Fitting a minibinder to CRE-CLEC-178

The surface our binder covers on CRE-CLEC-178, a protein from Rhabditida, is made of a strand near the end of the chain, the tail beyond it, and parts of two helices. Much of it is hydrophobic, with several charged side chains mixed in.

Here is the target: MWIPAENVCRSMGGHLASIKDESENLFVHKLRKKSNVWIGLNKLNDTFQVYKWSDGTEADYLNWDSSQPNEPEVDCAYMAFHQEQRGTWFDYGCREMLPQFFVCELPMP

And here is the starting binder, 73 residues long: LKYTKKEMKEIIEEMLKKVRKILKAAGMTDEDEIDEQLNDIREYLYGKVDANKDPNALFSKSDFSVKIPLEQQ

The two are predicted to dock like this:
């Protein structure tokens, strides 16, 4: 579930991962254990239904999968595992039990 | 505050010690798997430091953060 995952990241002083460019997207894709992962992209409780990172920054770089986002009633996102893909993103329900994996970002000291 | 590339890599290494503790506390017990994760993080961050003419530009952006994969309980 997205909200509990964000809360784990916040408990360590961080957030669910933001992804600012393709290089960072490839790196995040490499880190996971061949599984889908929650990322910080969301429009949860957003008056204007605009996707932002959970750290409050704007999502200028986007890597949605083909035809995504396609569920206007869902407010969260995950990065998909694809053997030959560049870790594309899917919109998803913030209360979905899967994926079990997530990526945090933590600030350097 | 300004850091050399060497000093920035030392900061990364200190953060990697913290990341090792976080991964162990999250239930990762395979030391080879932990080392693989830390090496991937190191390679990425060292690459960013080495690619910049002025590595201090990384501090003023969120680009100087550590990404850590975790599993929900």
């Amino acid at each position: 579930m997205w909200i509990p995952a964000e809360n784990v990241c916040r408990s360590m002083g961080g957030h669910l991962a933001s992804i600012k460019d393709e290089s960072e997207n490839l790196f995040v894709h490499k880190l996971r254990k061949k599984s889908n992962v929650w990322i910080g992209l969301n429009k949860l409780n957003d008056t204007f239904q605009v996707y932002k990172w959970s750290d409050g920054t704007e999502a200028d770089y986007l890597n949605w999968d083909s035809s995504q986002p396609n569920e206007p009633e869902v407010d969260c996102a995950y990065m998909a595992f694809h053997q030959e893909q560049r870790g594309t993103w899917f919109d998803y329900g913030c209360r979905e039990m899967l994926p079990q994996f997530f990526v945090c970002e933590l600030p350097m000291p | 505050l300004k850091y050399t590339k060497k000093e920035m890599k030392e900061i990364i290494e200190e953060m990697l010690k913290k990341v090792r503790k976080i991964l162990k506390a999250a239930g990762m017990t395979d030391e080879d798997e932990i080392d693989e994760q830390l090496n991937d993080i190191r390679e990425y961050l060292y690459g960013k430091v080495d690619a910049n003419k002025d590595p201090n530009a990384l501090f003023s952006k969120s680009d100087f953060s550590v990404k850590i994969p975790l599993e929900q309980q």

The binder lays its own strand alongside the target's, with Val66, Ile68 and Leu70 making backbone hydrogen bonds to target Leu106, Cys104 and Phe102. Its first helix covers target Met12 and the tail, and its second lies over target Phe27 and Lys30. The structures and the effect of every swap are computed, not measured. Each design is built on the best so far, the incumbent, and compared with it.

We begin in the binder's strand with Leu70→Tyr, which is predicted to behave as a severely compromised binder. Tyrosine still rests against target Phe102 but loses leucine's backbone hydrogen bond to it, and binder Pro69 leaves target Leu31. The larger, polar-tipped side chain seems to disturb the strand pairing.

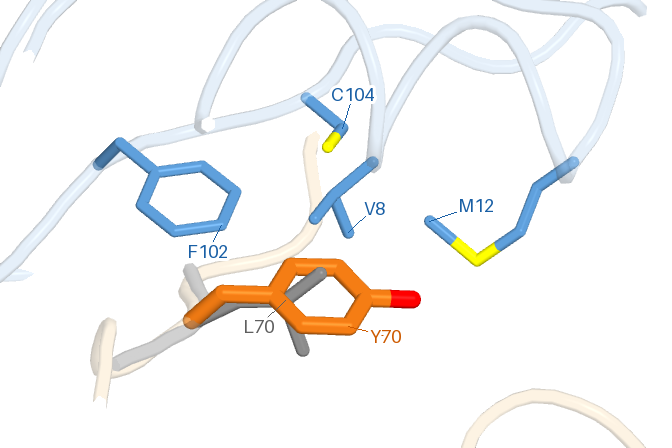
Leu70→Tyr, with the old side chain gray, the new one orange, and target Val8, Met12, Phe102 and Cys104 blue. Each close-up shows one of several predicted models, with close polar atoms joined by dashes; some don't hold up in repeat predictions, and the text doesn't count them.

For Ile68→Glu, in the same strand, the computed verdict is strongly detrimental. Isoleucine pairs with target Cys104 and leans on Leu106, whereas the glutamate design cannot be placed reliably on the target. Burying a charge among hydrophobic residues is the likely cost.

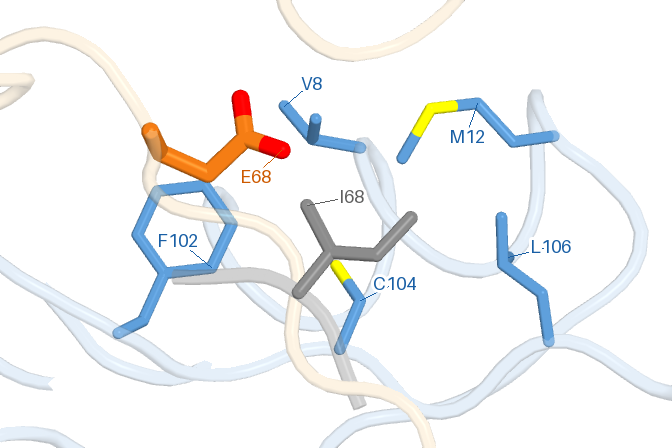
Ile68→Glu, overlaid on the earlier pose, with target Met12, Phe102, Cys104 and Leu106.

Predicted binding after Ile11→Leu, in the first helix, is about unchanged. Isoleucine only grazes target Pro109 and leucine only grazes Met108, so little seems to be at stake. We keep isoleucine.

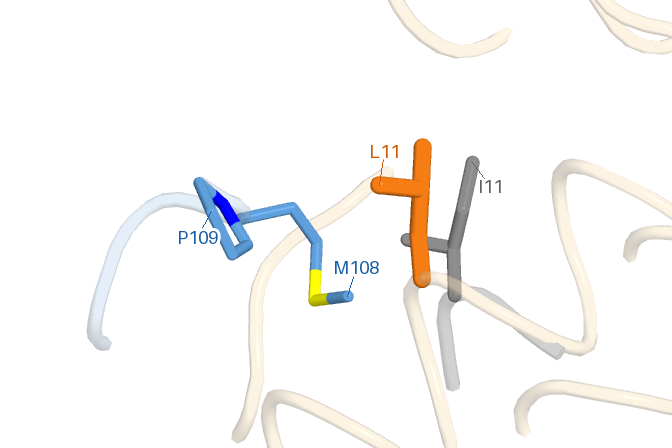
Ile11→Leu beside target Met108 and Pro109.

Farther along that helix, Ile22→Val is modelled as a weaker binder. Both side chains meet target Met12, but valine is one carbon smaller and may fill the space less well.

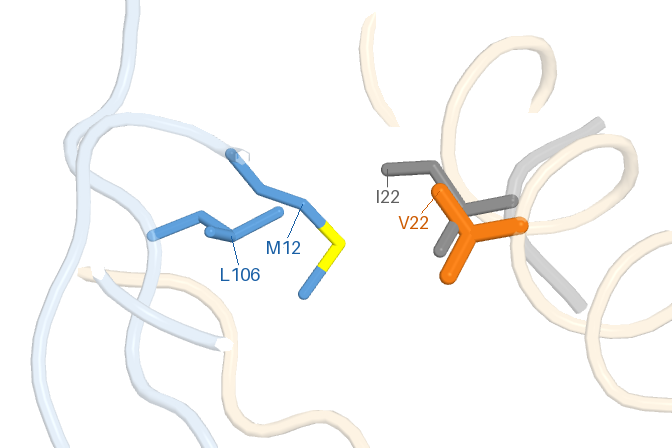
Ile22→Val with target Met12 and Leu106.

Back in the strand, the prediction for Leu70→Lys is very unfavorable. Lysine retains the packing and backbone bond with target Phe102 and even reaches Met12, so the contacts alone don't explain it. Its charge may be unwelcome in these nonpolar surroundings.

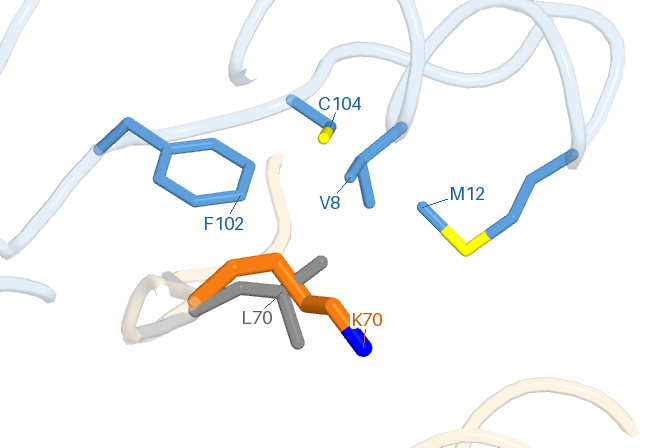
Leu70→Lys among target Val8, Met12, Phe102 and Cys104.

With Lys67→Phe, also in the strand, predicted binding improves. Lysine lies against target Ala17, Phe27 and Val28 and forms salt bridges with Glu24 and Glu105. Phenylalanine gives up the bridges, still touches all five residues, and adds target Val103. Meanwhile binder Lys48 takes up a bridge to target Glu24. The site apparently suits a hydrophobic ring despite its flanking acids. This design replaces the starting one as the incumbent.

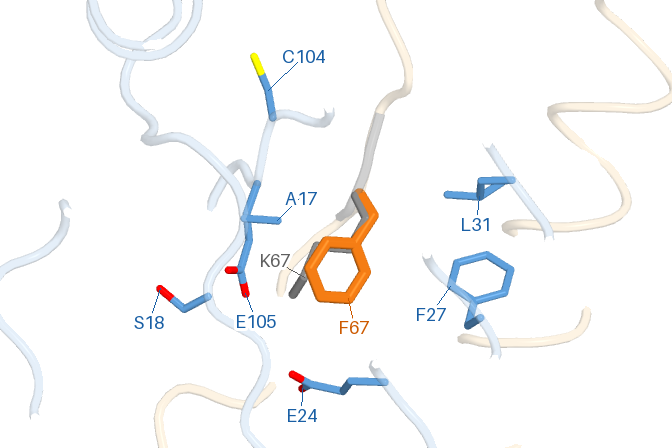
Lys67→Phe with target Ala17, Glu24, Phe27 and Glu105.

Leu70→Trp is expected to behave as a far poorer binder. The backbone bond to target Phe102 disappears, and the double ring merely brushes that residue and Gln100. It is probably too bulky for the place leucine occupies.

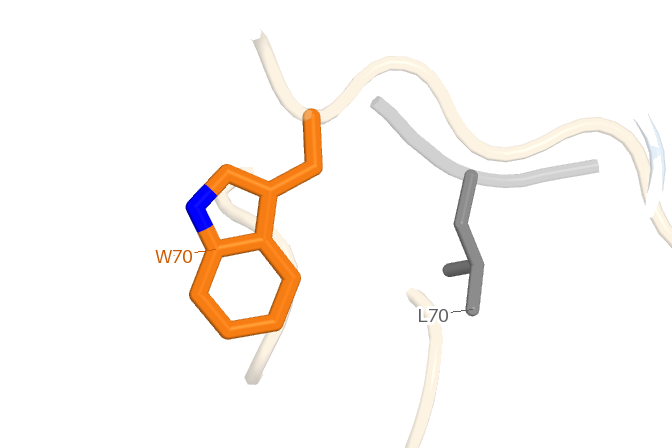
Leu70→Trp, with the old binder overlaid on the new pose and no target residue near enough to draw.

The computed verdict on Leu70→Arg is heavily detrimental. The binder shifts, the same backbone bond is lost, and arginine only skims target Phe101 and Phe102. Length and charge may both count against it.

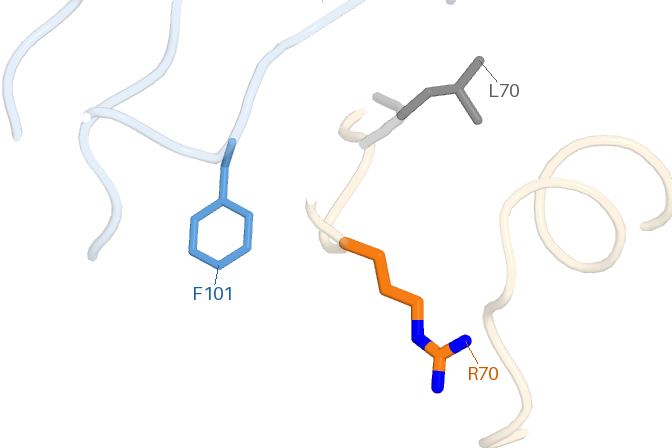
Leu70→Arg near target Phe101, with the old binder overlaid on the new pose.

After Leu45→Gly, in the second helix, modelled binding stays about level. Leucine touches target Met108, while glycine has no lasting contact. Binder Met8, Met15 and Lys18 gain contacts with the target's tail, which may compensate. Leucine stays.

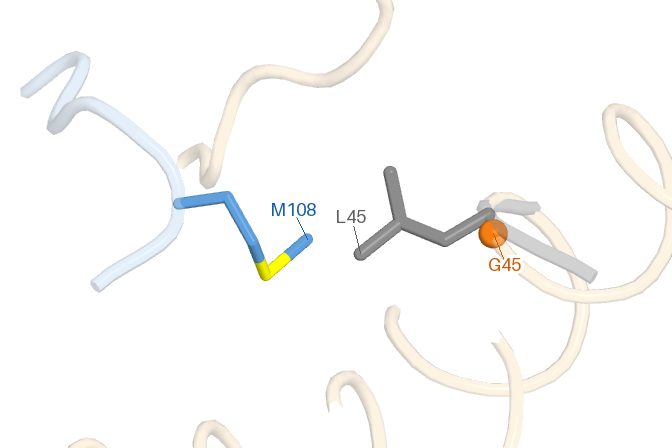
Leu45→Gly near target Met108.

In the same helix, Asp40→Ile is predicted to be equivalent to the incumbent. A salt bridge to target Lys30 gives way to packing against Phe27, Lys30 and Leu31. That looks like an even trade, and it is not carried forward.

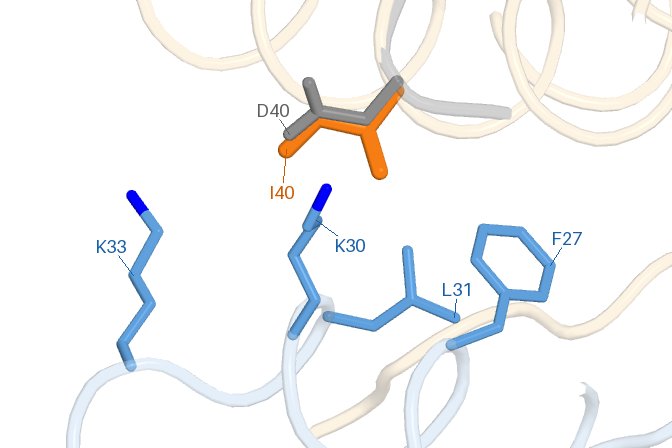
Asp40→Ile with target Phe27, Lys30, Leu31 and Lys33.

At the end of the strand, Glu71→Lys is computed to be inconsequential. Either side chain lies along target Gln100 and Phe101, suggesting that the sign of the charge matters little here. We retain glutamate.

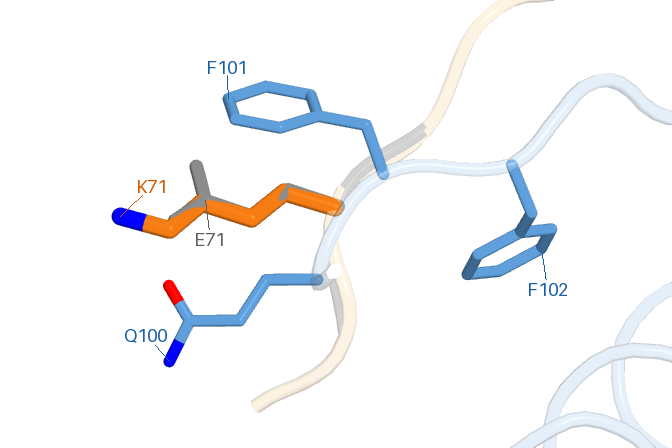
Glu71→Lys beside target Gln100, Phe101 and Phe102.

Predicted binding after Ile41→Phe, in the second helix, falls sharply. The ring keeps isoleucine's contact with target Phe27 and adds Leu31, so no lost contact accounts for the drop. Perhaps the extra bulk fits badly between the two proteins' helices.

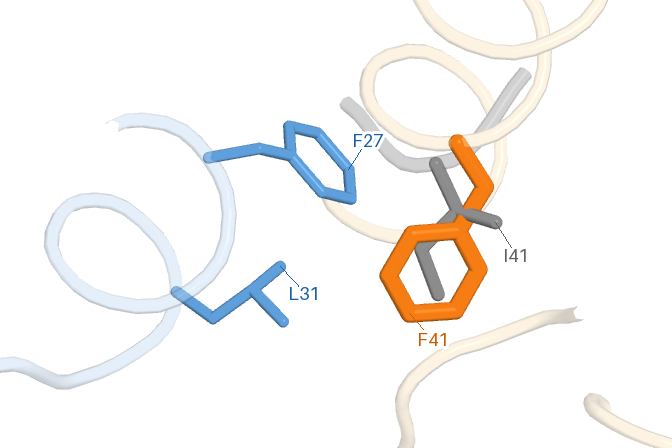
Ile41→Phe against target Phe27 and Leu31.

Phe67→Ile, in the strand, is modelled as a much weaker binder. Isoleucine reaches target Leu31 but loses Ala17 and Val103. The polar links from binder Lys48 and Ser65 to target Glu24 and Glu105 go too. Being hydrophobic is apparently not enough, and the ring's reach and flat shape seem to matter.

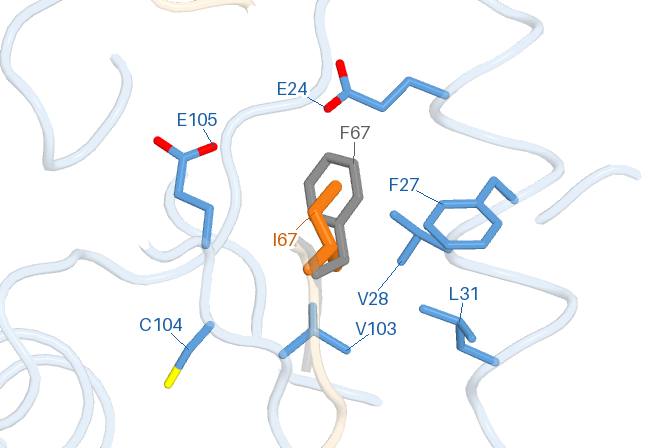
Phe67→Ile among target Glu24, Phe27, Val28, Leu31, Val103 and Glu105.

Next door, the predicted verdict on Val66→Ile is detrimental. Isoleucine preserves the backbone bond and packing with target Leu106 and adds Met108, while binder Leu45 loses its own contact with that methionine. The extra carbon may unsettle the packing around the tail.

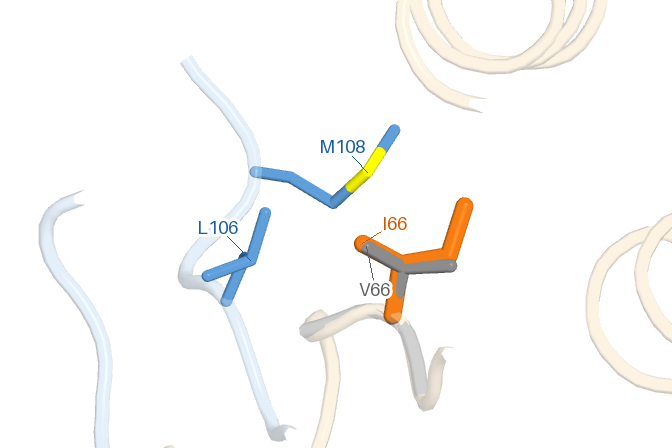
Val66→Ile with target Leu106 and Met108.

With Leu70→Phe, expected binding is reduced. The ring keeps the backbone bond and packing with target Phe102 and adds Met12 and Cys104. Staying nonpolar and paired may explain why it suffers less than the other replacements here, though leucine's smaller shape still seems to fit better.

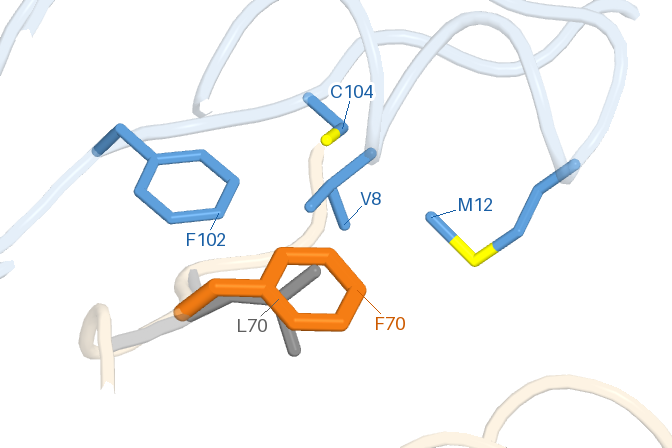
Leu70→Phe among target Val8, Met12, Phe102 and Cys104.

In the first helix, Ile22→Trp is predicted to give a compromised binder. Tryptophan holds on to target Met12 and reaches Leu106, but binder Tyr44, Leu45 and Glu71 each lose a contact. Making room for it may cost packing elsewhere.

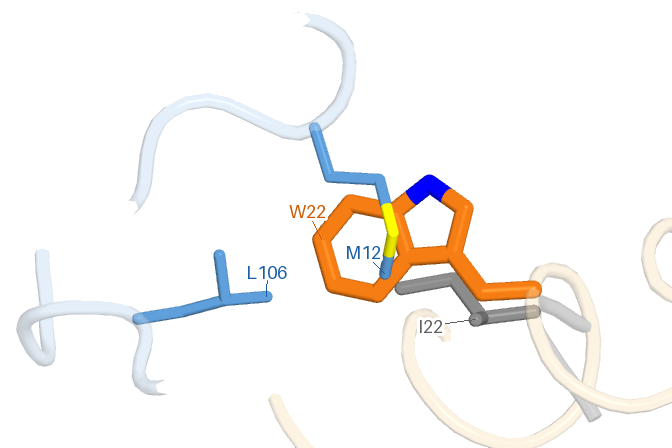
Ile22→Trp with target Met12 and Leu106.

Also in the first helix, Met15→Phe draws a strongly detrimental computed verdict. The ring keeps methionine's contacts with target Leu106 and Met108 and adds Pro109, but binder Ile11 leaves target Pro109 and the side chain of binder Val66 leaves target Leu106. A rigid ring may adapt less well than flexible methionine.

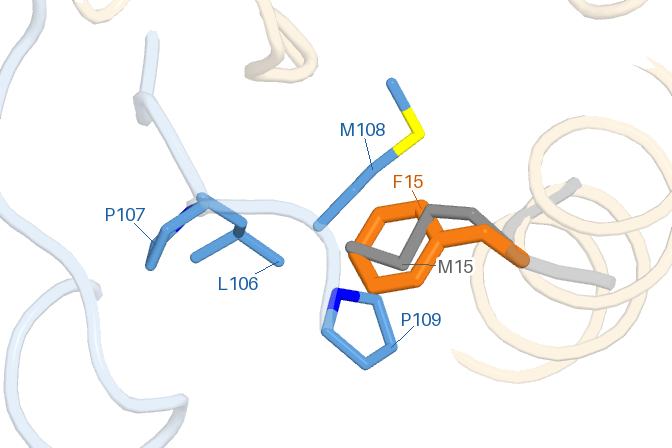
Met15→Phe with target Leu106, Pro107, Met108 and Pro109.

Ile22→Val comes round again, now in a binder that carries Phe67, and predicted binding drops steeply. Valine still meets target Met12, while binder Tyr44, Leu45 and Val66 each lose a contact. Why the penalty is larger this time is unclear.

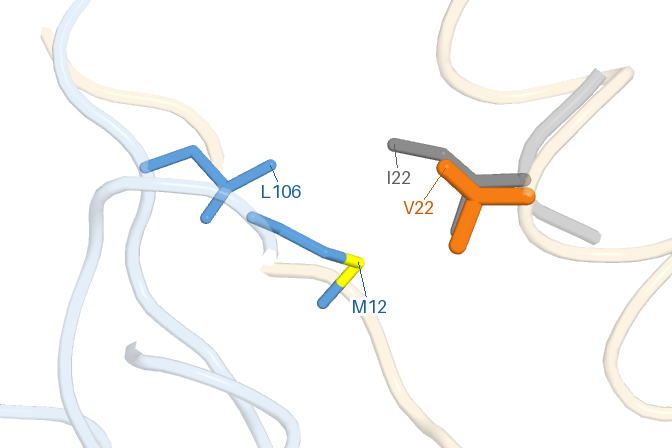
Ile22→Val beside target Met12 and Leu106.

Tyr44→Phe, in the second helix, is predicted to behave as an improved binder. Without its hydroxyl, the ring remains on target Glu24 and Phe27 and also meets Ser23, perhaps settling more comfortably. Binder Met8, Met15 and Lys61 gain contacts with the target's tail, although some other contacts are lost. This design becomes the incumbent.

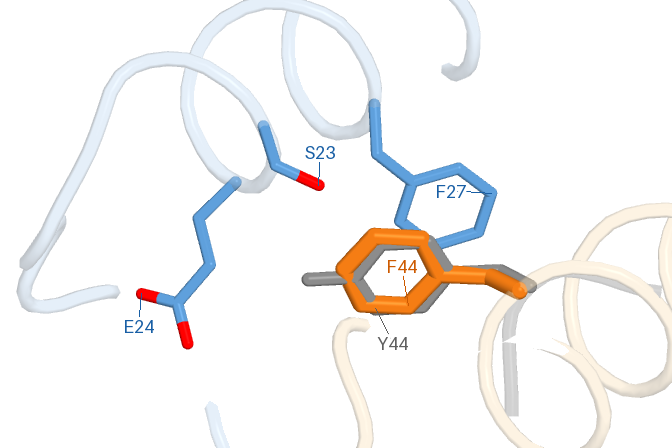
Tyr44→Phe with target Ser23, Glu24 and Phe27.

The best design overall carries Lys67→Phe and Tyr44→Phe, and is predicted to bind far better than the start: LKYTKKEMKEIIEEMLKKVRKILKAAGMTDEDEIDEQLNDIREFLYGKVDANKDPNALFSKSDFSVFIPLEQQ

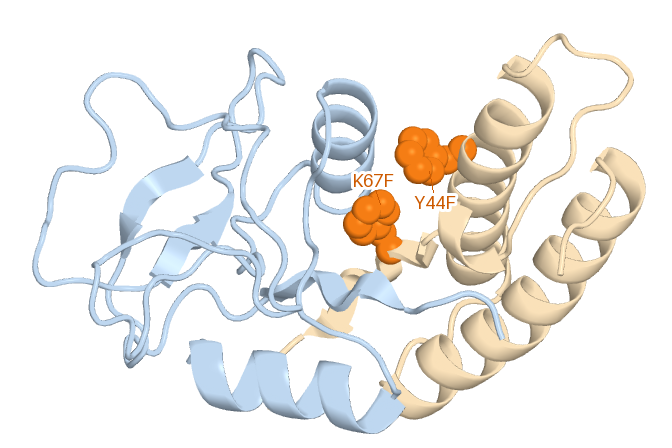
The final complex, with the target pale blue, the binder pale orange, and the side chains from Lys67→Phe and Tyr44→Phe as orange spheres.

So what does this target want? The predictions favor a paired binder strand with compact hydrophobic residues, Val66, Ile68 and Leu70, and a phenylalanine at 67 reaching target Ala17 and Val103. On the binder's helices they favor flexible Met15, midsized Ile22 and Ile41, and phenylalanine at 44. Binder positions 11, 40, 45 and 71 tolerate the swaps tried. The predictions weigh against charge at 68 or 70, extra bulk at 15, 22, 41, 66 or 70, and smaller side chains at 22 or 67.